The target is a cupin type-2 domain-containing protein from Neiella, possibly a single domain of it.

Target sequence: MGRIFDISVKQGIAISTLFGDTEPAALPHQGWQIETHSAAGIDYALLTATESAVEFPLHADDNAWFGYVVAGAGELLLGDQNSLTESVTYQTGDVIVFQPGTFHGWKVASSETKLLFAKPT

Starting minibinder sequence: LAEFFDEDDEFDEEFFRAIQEAMRELDRERQRRGPRPLRIIYVGAPEGLTDRERLFVVAMRLLFVFGLSPREVREFLRRYRRRR

The predicted pose of the binder on its target:
């Protein structure tokens, strides 16, 4: 177990290798982009935003997702289908785990935001 | 998906308890090197995840938070797996 911390991978390096050959696609929400990649039975997505990005509105997915804040800080917006009910601050290094069908959105508060998502293919 | 565990593997609460304790030890070791404590935000009740979803989340944390290779993740999980 101690050896793991001695060889721990710098997360930015590993994530950039995972998406090194992908092309970002602009999302309809101004200031947001997405890259996707599938490998070894895992679907990955990297959501990125600039400091001027508009609020990413509440949305849900039918799958559970693993989320990881690679860079940035801001507000995770939580709610039901049409109503914000709560918000939680996020910051770099946070893990965010989504149950299927849970509504969430995002506000940015950093010059750069990178959110990694993963689910089984 | 099979990279980290077999579909036929059975997991119980003793397995998940042991895994959570091992991961707390990893986080304590990581924190001694100066990064802030790991935080996990659950959207929805954690009990609403299937065992396979819980295991997937563990695998992703080992891979991205703790920097294990896929092989190291599989070996880590094997240590706590009940035998059949």
């Amino acid at each position: 177990m101690g050896r793991i911390f001695d060889i721990s991978v710098k997360q930015g390096i590993a994530i950039s290798t995972l998406f090194g050959d992908t092309e970002p696609a602009a999302l309809p929400h101004q200031g947001w982009q997405i890259e996707t990649h599938s490998a070894a039975g895992i679907d990955y997505a990297l959501l990125t935003a600039t400091e001027s990005a508009v609020e990413f509105p509440l949305h849900a997915d039918d799958n559970a997702w693993f989320g990881y804040v690679v860079a940035g800080a801001g507000e995770l917006l939580l709610g039901d289908q049409n109503s914000l009910t709560e918000s939680v601050t996020y910051q770099t290094g946070d893990v965010i785990v989504f149950q299927p069908g849970t509504f969430h959105g995002w506000k940015v508060a950093s010059s750069e935001t990178k959110l990694l998502f993963a689910k089984p293919t | 998906l099979a990279e980290f565990f077999d579909e036929d593997d059975e997991f119980d609460e003793e397995f998940f308890r042991a895994i959570q304790e091992a991961m707390r030890e990893l986080d304590r070791e990581r924190q001694r090197r100066g990064p802030r404590p790991l935080r996990i935000i659950y959207v929805g009740a954690p009990e609403g995840l299937t065992d396979r979803e819980r295991l997937f989340v563990v695998a992703m944390r080992l891979l991205f938070v703790f920097g294990l290779s896929p092989r190291e993740v599989r070996e880590f999980l094997r240590r706590y797996r009940r035998r059949r």

All structures here are computed, and each verdict on binding comes from scoring a predicted interface rather than from a measurement.

## Variant 1

With the starting binder as the reference, what do the replacements I40->V and G67->E do?

Prediction: Binding is essentially unchanged, so neither is kept. Valine preserves the binder strand's hydrophobic contact with target V95. In a loop, E67 gains a backbone hydrogen bond to target G12 without evident benefit.

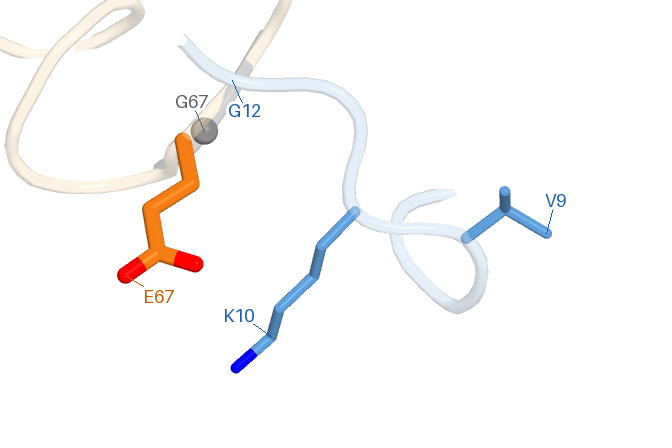
G67->E near target V9, K10 and G12, with the old side chain gray, the new one orange and target residues blue. These views use one predicted model apiece and draw its polar contacts as dashes; the discussion ignores those that don't recur across predictions.

## Variant 2

How does the binder fare with L26->F, I41->H, V57->I and M60->A?

Prediction: It is predicted to bind worse. On the first helix, F26 loses leucine's contacts with target I4 and F5; on the second, A60 no longer reaches target I42 or A118. These hydrophobic losses may outweigh H41's new hydrogen bond to target D94 and I57's contact with target F66.

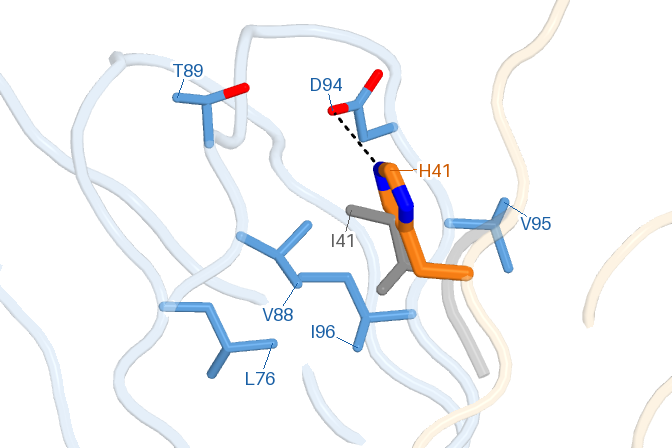
I41->H beside target V88, D94 and I96.

## Variant 3

What follows from A45->D, L49->F, F56->L and F64->M?

Prediction: The modelled interaction gets much weaker. The second helix gives up aromatic rings: L56 loses target I42 and A118, and M64 loses target I15, L18 and Y44. Reduced burial may contribute, despite F49's wider contacts, but no replacement is isolated.

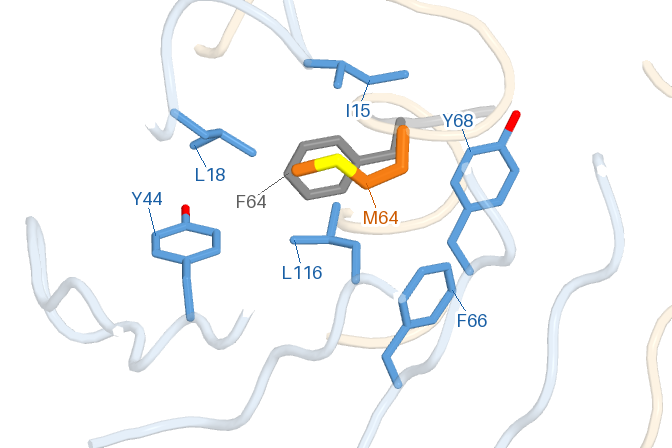
F64->M among target I15, L18, Y44, Y68 and L116.

## Variant 4

What is the effect of R33->M, G44->A, E47->M and E53->D?

Prediction: The set is predicted to be highly damaging. Uncharged M33 loses arginine's salt bridge to target D6 and its contact with target F5, while the shorter D53 only grazes target A64. The loop replacements at 44 and 47 show no contact change, though removing glycine could restrict the backbone.

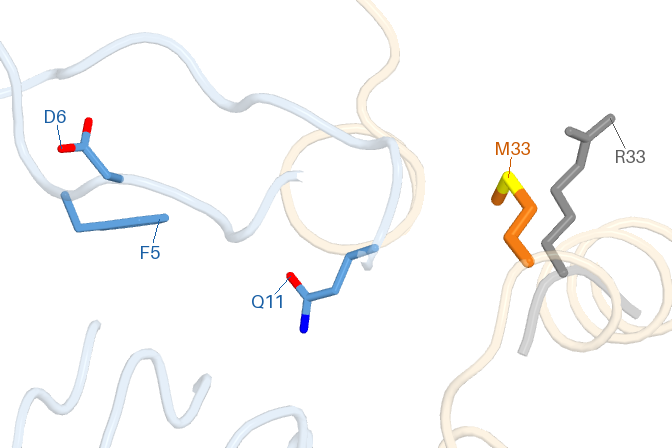
R33->M near target F5, D6 and Q11.

## Variant 5

How do M60->F and F66->E, both on the second helix, compare with the reference?

Prediction: The pair is far inferior by the score. The binder shifts, with the bulkier F60 leaving target I42 and reaching target G67 and Y68. Charged E66 loses the aromatic contact with target F5. Either could disturb this hydrophobic fit.

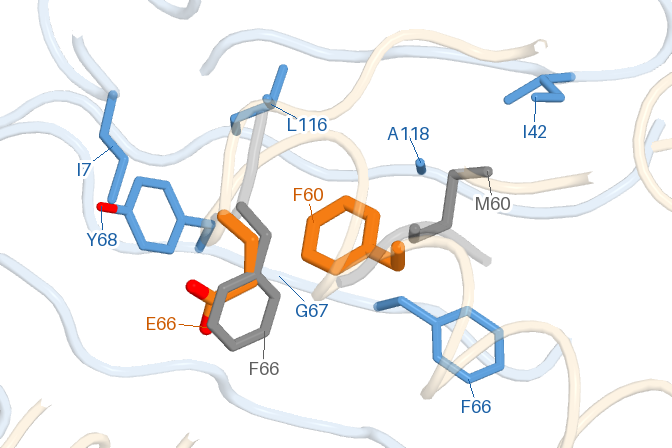
M60->F and F66->E amid target I7, I42, F66, Y68 and A118.

## Variant 6

What happens with E29->V and A45->S?

Prediction: Predicted binding is greatly reduced. The binder settles differently: position 29 on the first helix trades target F5 for R3 and I7, and binder L1 leaves target P120. S45 retains the backbone hydrogen bond to target Q99, and the contacts do not reveal what drives the shift.

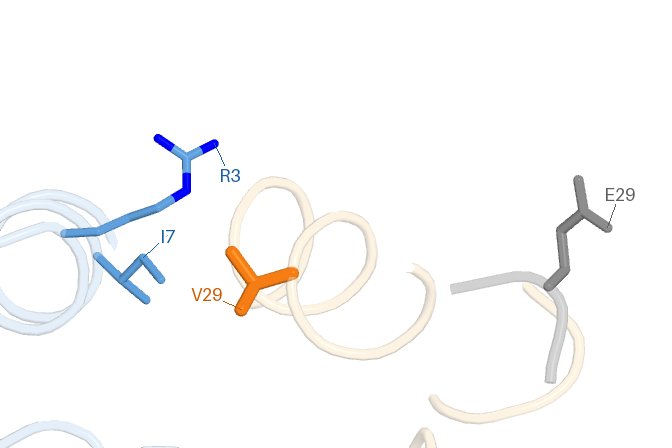
E29->V near target R3 and I7, with the old binder laid onto the new pose.

## Variant 7

What results from P35->G, I40->V, I41->F and G67->E?

Prediction: This variant is predicted to bind better and becomes the reference. F41 keeps the strand's backbone hydrogen bonds to target V95 and V97, while its ring extends the contact from target I96 to V88 and D94. Since the replacements at 40 and 67 were neutral together, this broader packing is a plausible cause, although G35, which makes no lasting contact, may also matter.

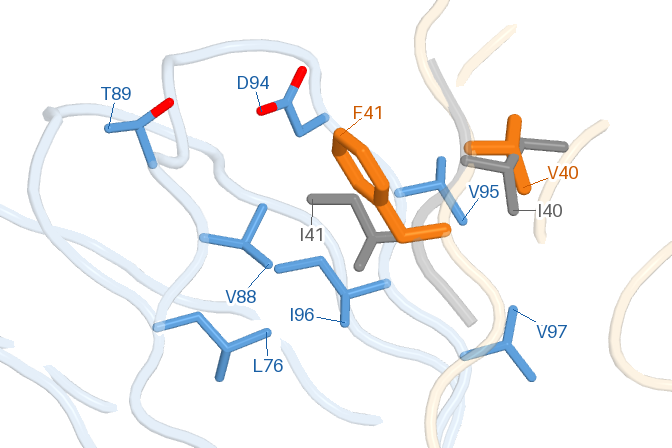
I41->F and I40->V against target V88, D94, V95 and I96.

## Variant 8

How does the new reference respond to F66->L and E67->L?

Prediction: It is predicted to bind much worse. L66 loses the ring's contact with target I7, and binder M60 and F64 lose target A118 and L18. L67 still touches target K10 but lacks a complementary charge. Either change might unsettle the end of the second helix.

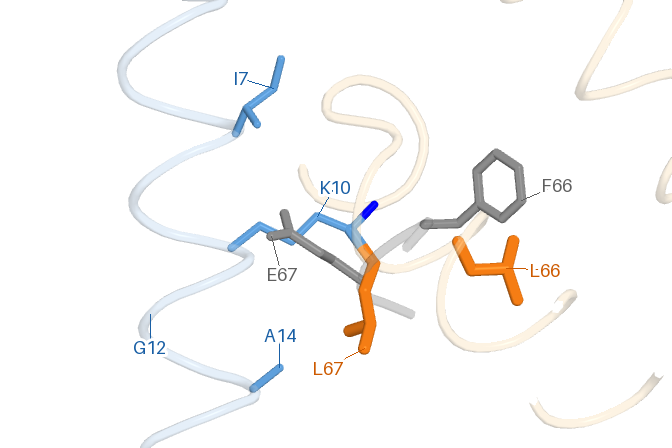
E67->L and F66->L near target I7 and K10.

## Variant 9

What comes of V43->Q, F56->I, E67->A and S69->N?

Prediction: The variant is far inferior by the score, with no reliable binding pose. In the reference, V43 sits against target L78, F98 and T102, where a longer polar glutamine may fit poorly. F56 also gives up its ring, but any explanation remains tentative.

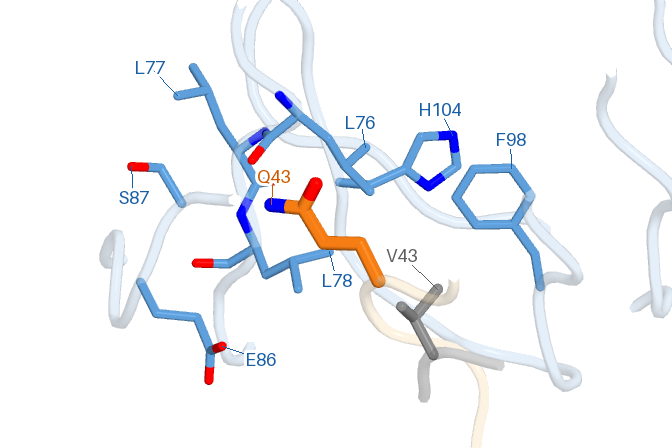
V43->Q near target L78 and F98, with the variant laid onto the earlier design's pose.

## Variant 10

How do V43->A, A45->I, R61->L and F64->E affect the binder?

Prediction: They are predicted to be tolerated, with no clear gain, and are not kept. A43 preserves the strand's backbone bonds. E64 loses target I15, L18 and Y44, while L61 gains hydrophobic contact with target F66 and V95. Gains may offset losses, but the ring at 64 is evidently dispensable in this combination.

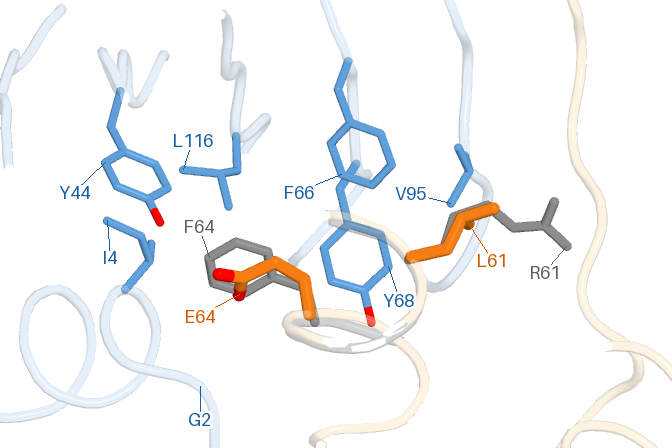
F64->E and R61->L among target Y44, F66, Y68, V95 and L116.

## Variant 11

Where do L49->F, F56->I, M60->L and E67->V leave the design?

Prediction: Predicted binding is sharply reduced. I56 cannot reach target A118 and K119 as phenylalanine did, and V67 removes the negative charge beside target K10. L60 keeps its partners and F49 gains some, so the changes at 56 and 67 are plausible, unproven causes.

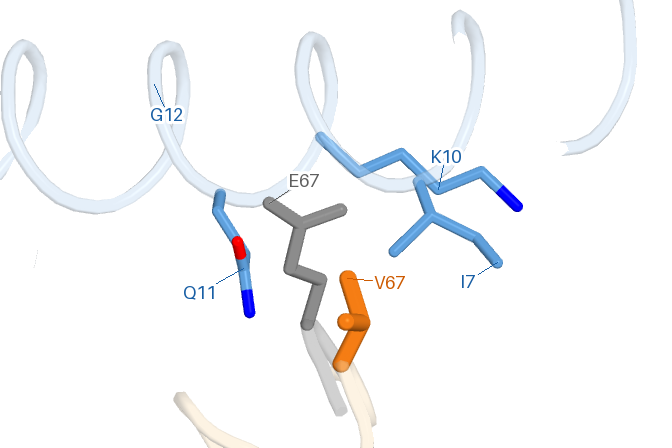
E67->V near target I7, K10, Q11 and G12.

## Variant 12

What is the outcome of R39->N with G44->Q?

Prediction: The modelled interaction gets far weaker. On the binder strand, N39 exchanges a salt bridge with target D94 for a hydrogen bond and loses target T89 and Q91. Just past the strand, Q44 presses against target Q99, and binder V43 loses its backbone bond to that residue.

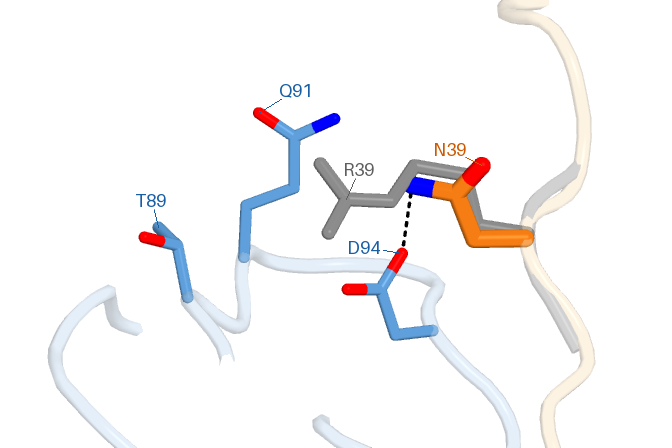
R39->N beside target T89, Q91 and D94.

## Variant 13

And if R39->N comes with P46->A instead?

Prediction: Predicted binding is about unchanged, and the reference stays. N39 loses the same contacts as before, while A46 only brushes target Q99 and P100. The salt bridge therefore seems expendable, pointing to G44->Q as the likelier problem in variant 12.

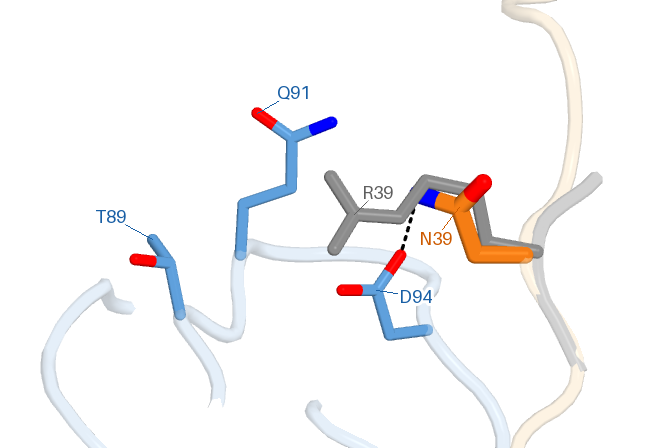
R39->N with target T89, Q91 and D94.

## Variant 14

What do F41->S, G48->Q, L63->F and E67->L bring?

Prediction: They are predicted to be severely damaging, and no dependable pose emerges. Small, polar serine is unlikely to cover target V88 and I96 as F41 does, and E67's charge near target K10 is gone. Without a pose, the cause stays uncertain.

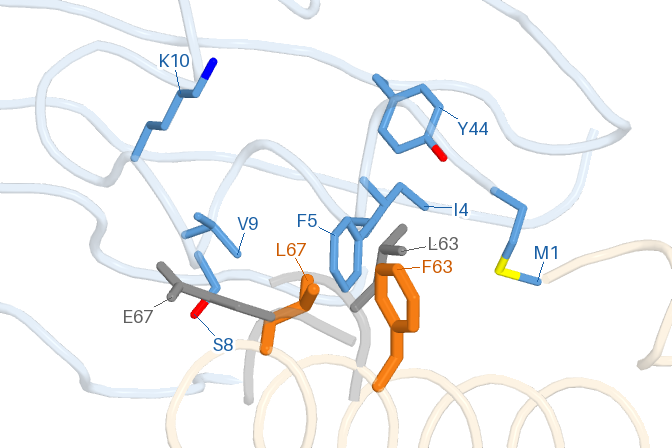
E67->L and L63->F near target F5, V9, K10 and Y44.

## Variant 15

How does pairing E29->V with G44->N turn out?

Prediction: The binder is predicted to bind worse. Position 29 has little contact before or after. N44 forms hydrogen bonds with target Q99 and T102, yet binder V43 again loses its backbone bond to Q99. A side chain at 44 may disturb the end of the paired strand, though E29->V could contribute.

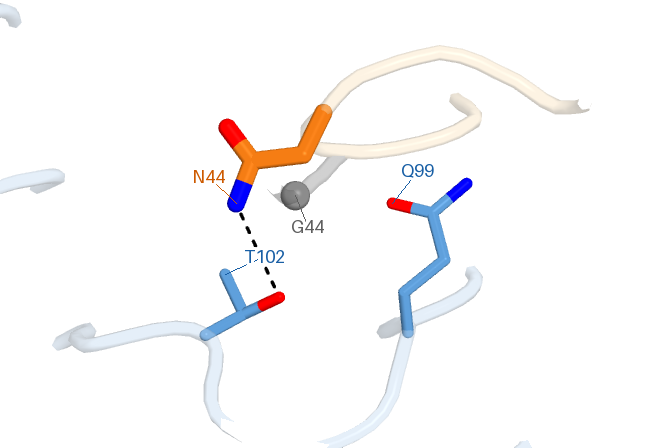
G44->N beside target Q99 and T102.

## Variant 16

What changes with F15->D and R61->I?

Prediction: The pair is predicted to be advantageous and becomes the reference. On the second helix, arginine only skimmed target F66 and V95, whereas I61 rests against V95, a natural partner for a branched hydrophobic side chain. Position 15 on the first helix makes no sustained target contact either way, but an indirect contribution cannot be excluded.

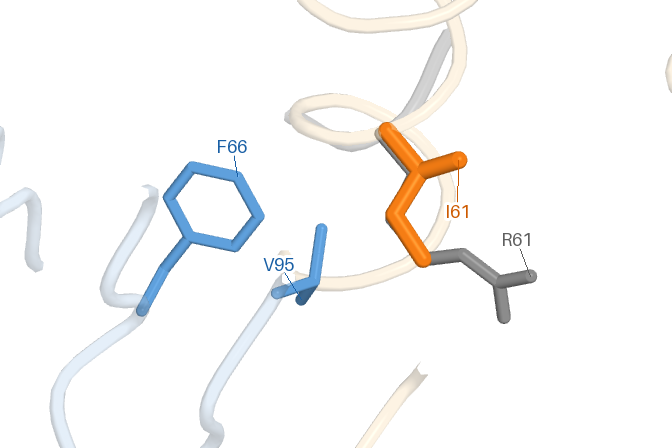
R61->I near target F66 and V95.

## Variant 17

How do F41->Y, F56->A, L68->T and E72->F compare with this reference?

Prediction: The variant is inferior by the score and is dropped. Y41 moves from target D94 and I96 toward L76 and L78, and A56 retains only target P120. These changes may outweigh T68's backbone bond to target G12 and F72's contact with target I7.

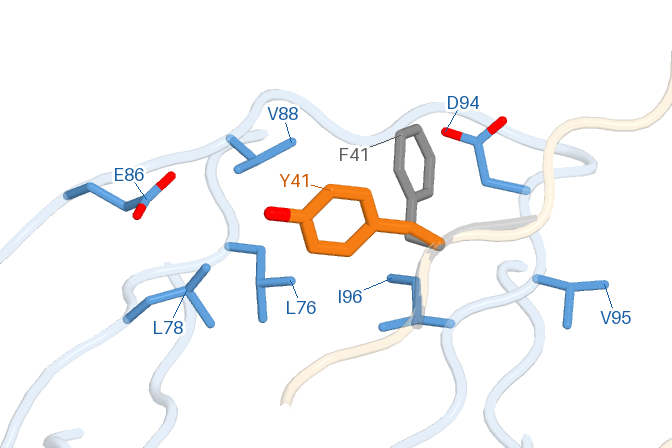
F41->Y among target L76, L78, V88, D94 and I96.

## What the predictions favor

Variant 16 is the best design, predicted to bind far better than the start, with a confidently modelled interface. It carries F15->D, P35->G, I40->V, I41->F, R61->I and G67->E.

Final sequence: LAEFFDEDDEFDEEDFRAIQEAMRELDRERQRRGGRPLRVFYVGAPEGLTDRERLFVVAMILLFVFELSPREVREFLRRYRRRR

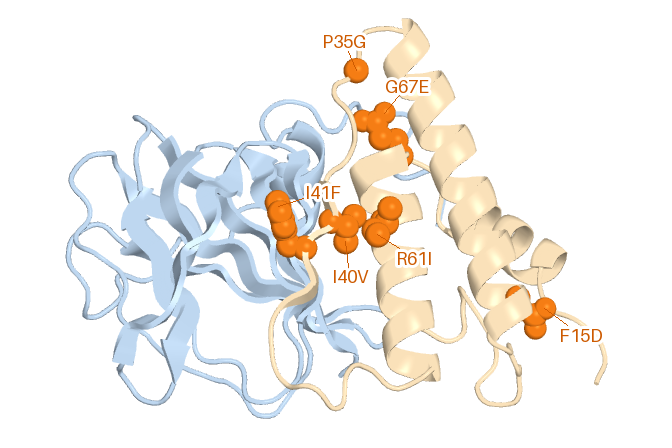
The final complex, with the target pale blue, the binder pale orange and side chains that differ from the start as orange spheres.

The predictions favor a binder strand, positions 39 to 43, whose backbone pairs with target V95, V97 and Q99. Phenylalanine suits binder 41, over target V88 and I96, and a small nonpolar residue suits 43, against target F98. Glycine is safest at 44, since every variant replacing it is predicted to bind worse.

On the second helix, they favor F56 against target I42 and A118 to P120, M60 against target F66, and a hydrophobic residue at 61 against target V95. Binder F64 covers target I15, L18, Y44, Y68 and L116, but both it and R39 can be replaced in some combinations.

The changes to avoid are shrinking binder F56, replacing M60 or F66, putting polar groups at 41, and exchanging E67 for a nonpolar residue. Each was tested only alongside other replacements, so these cautions are inferences.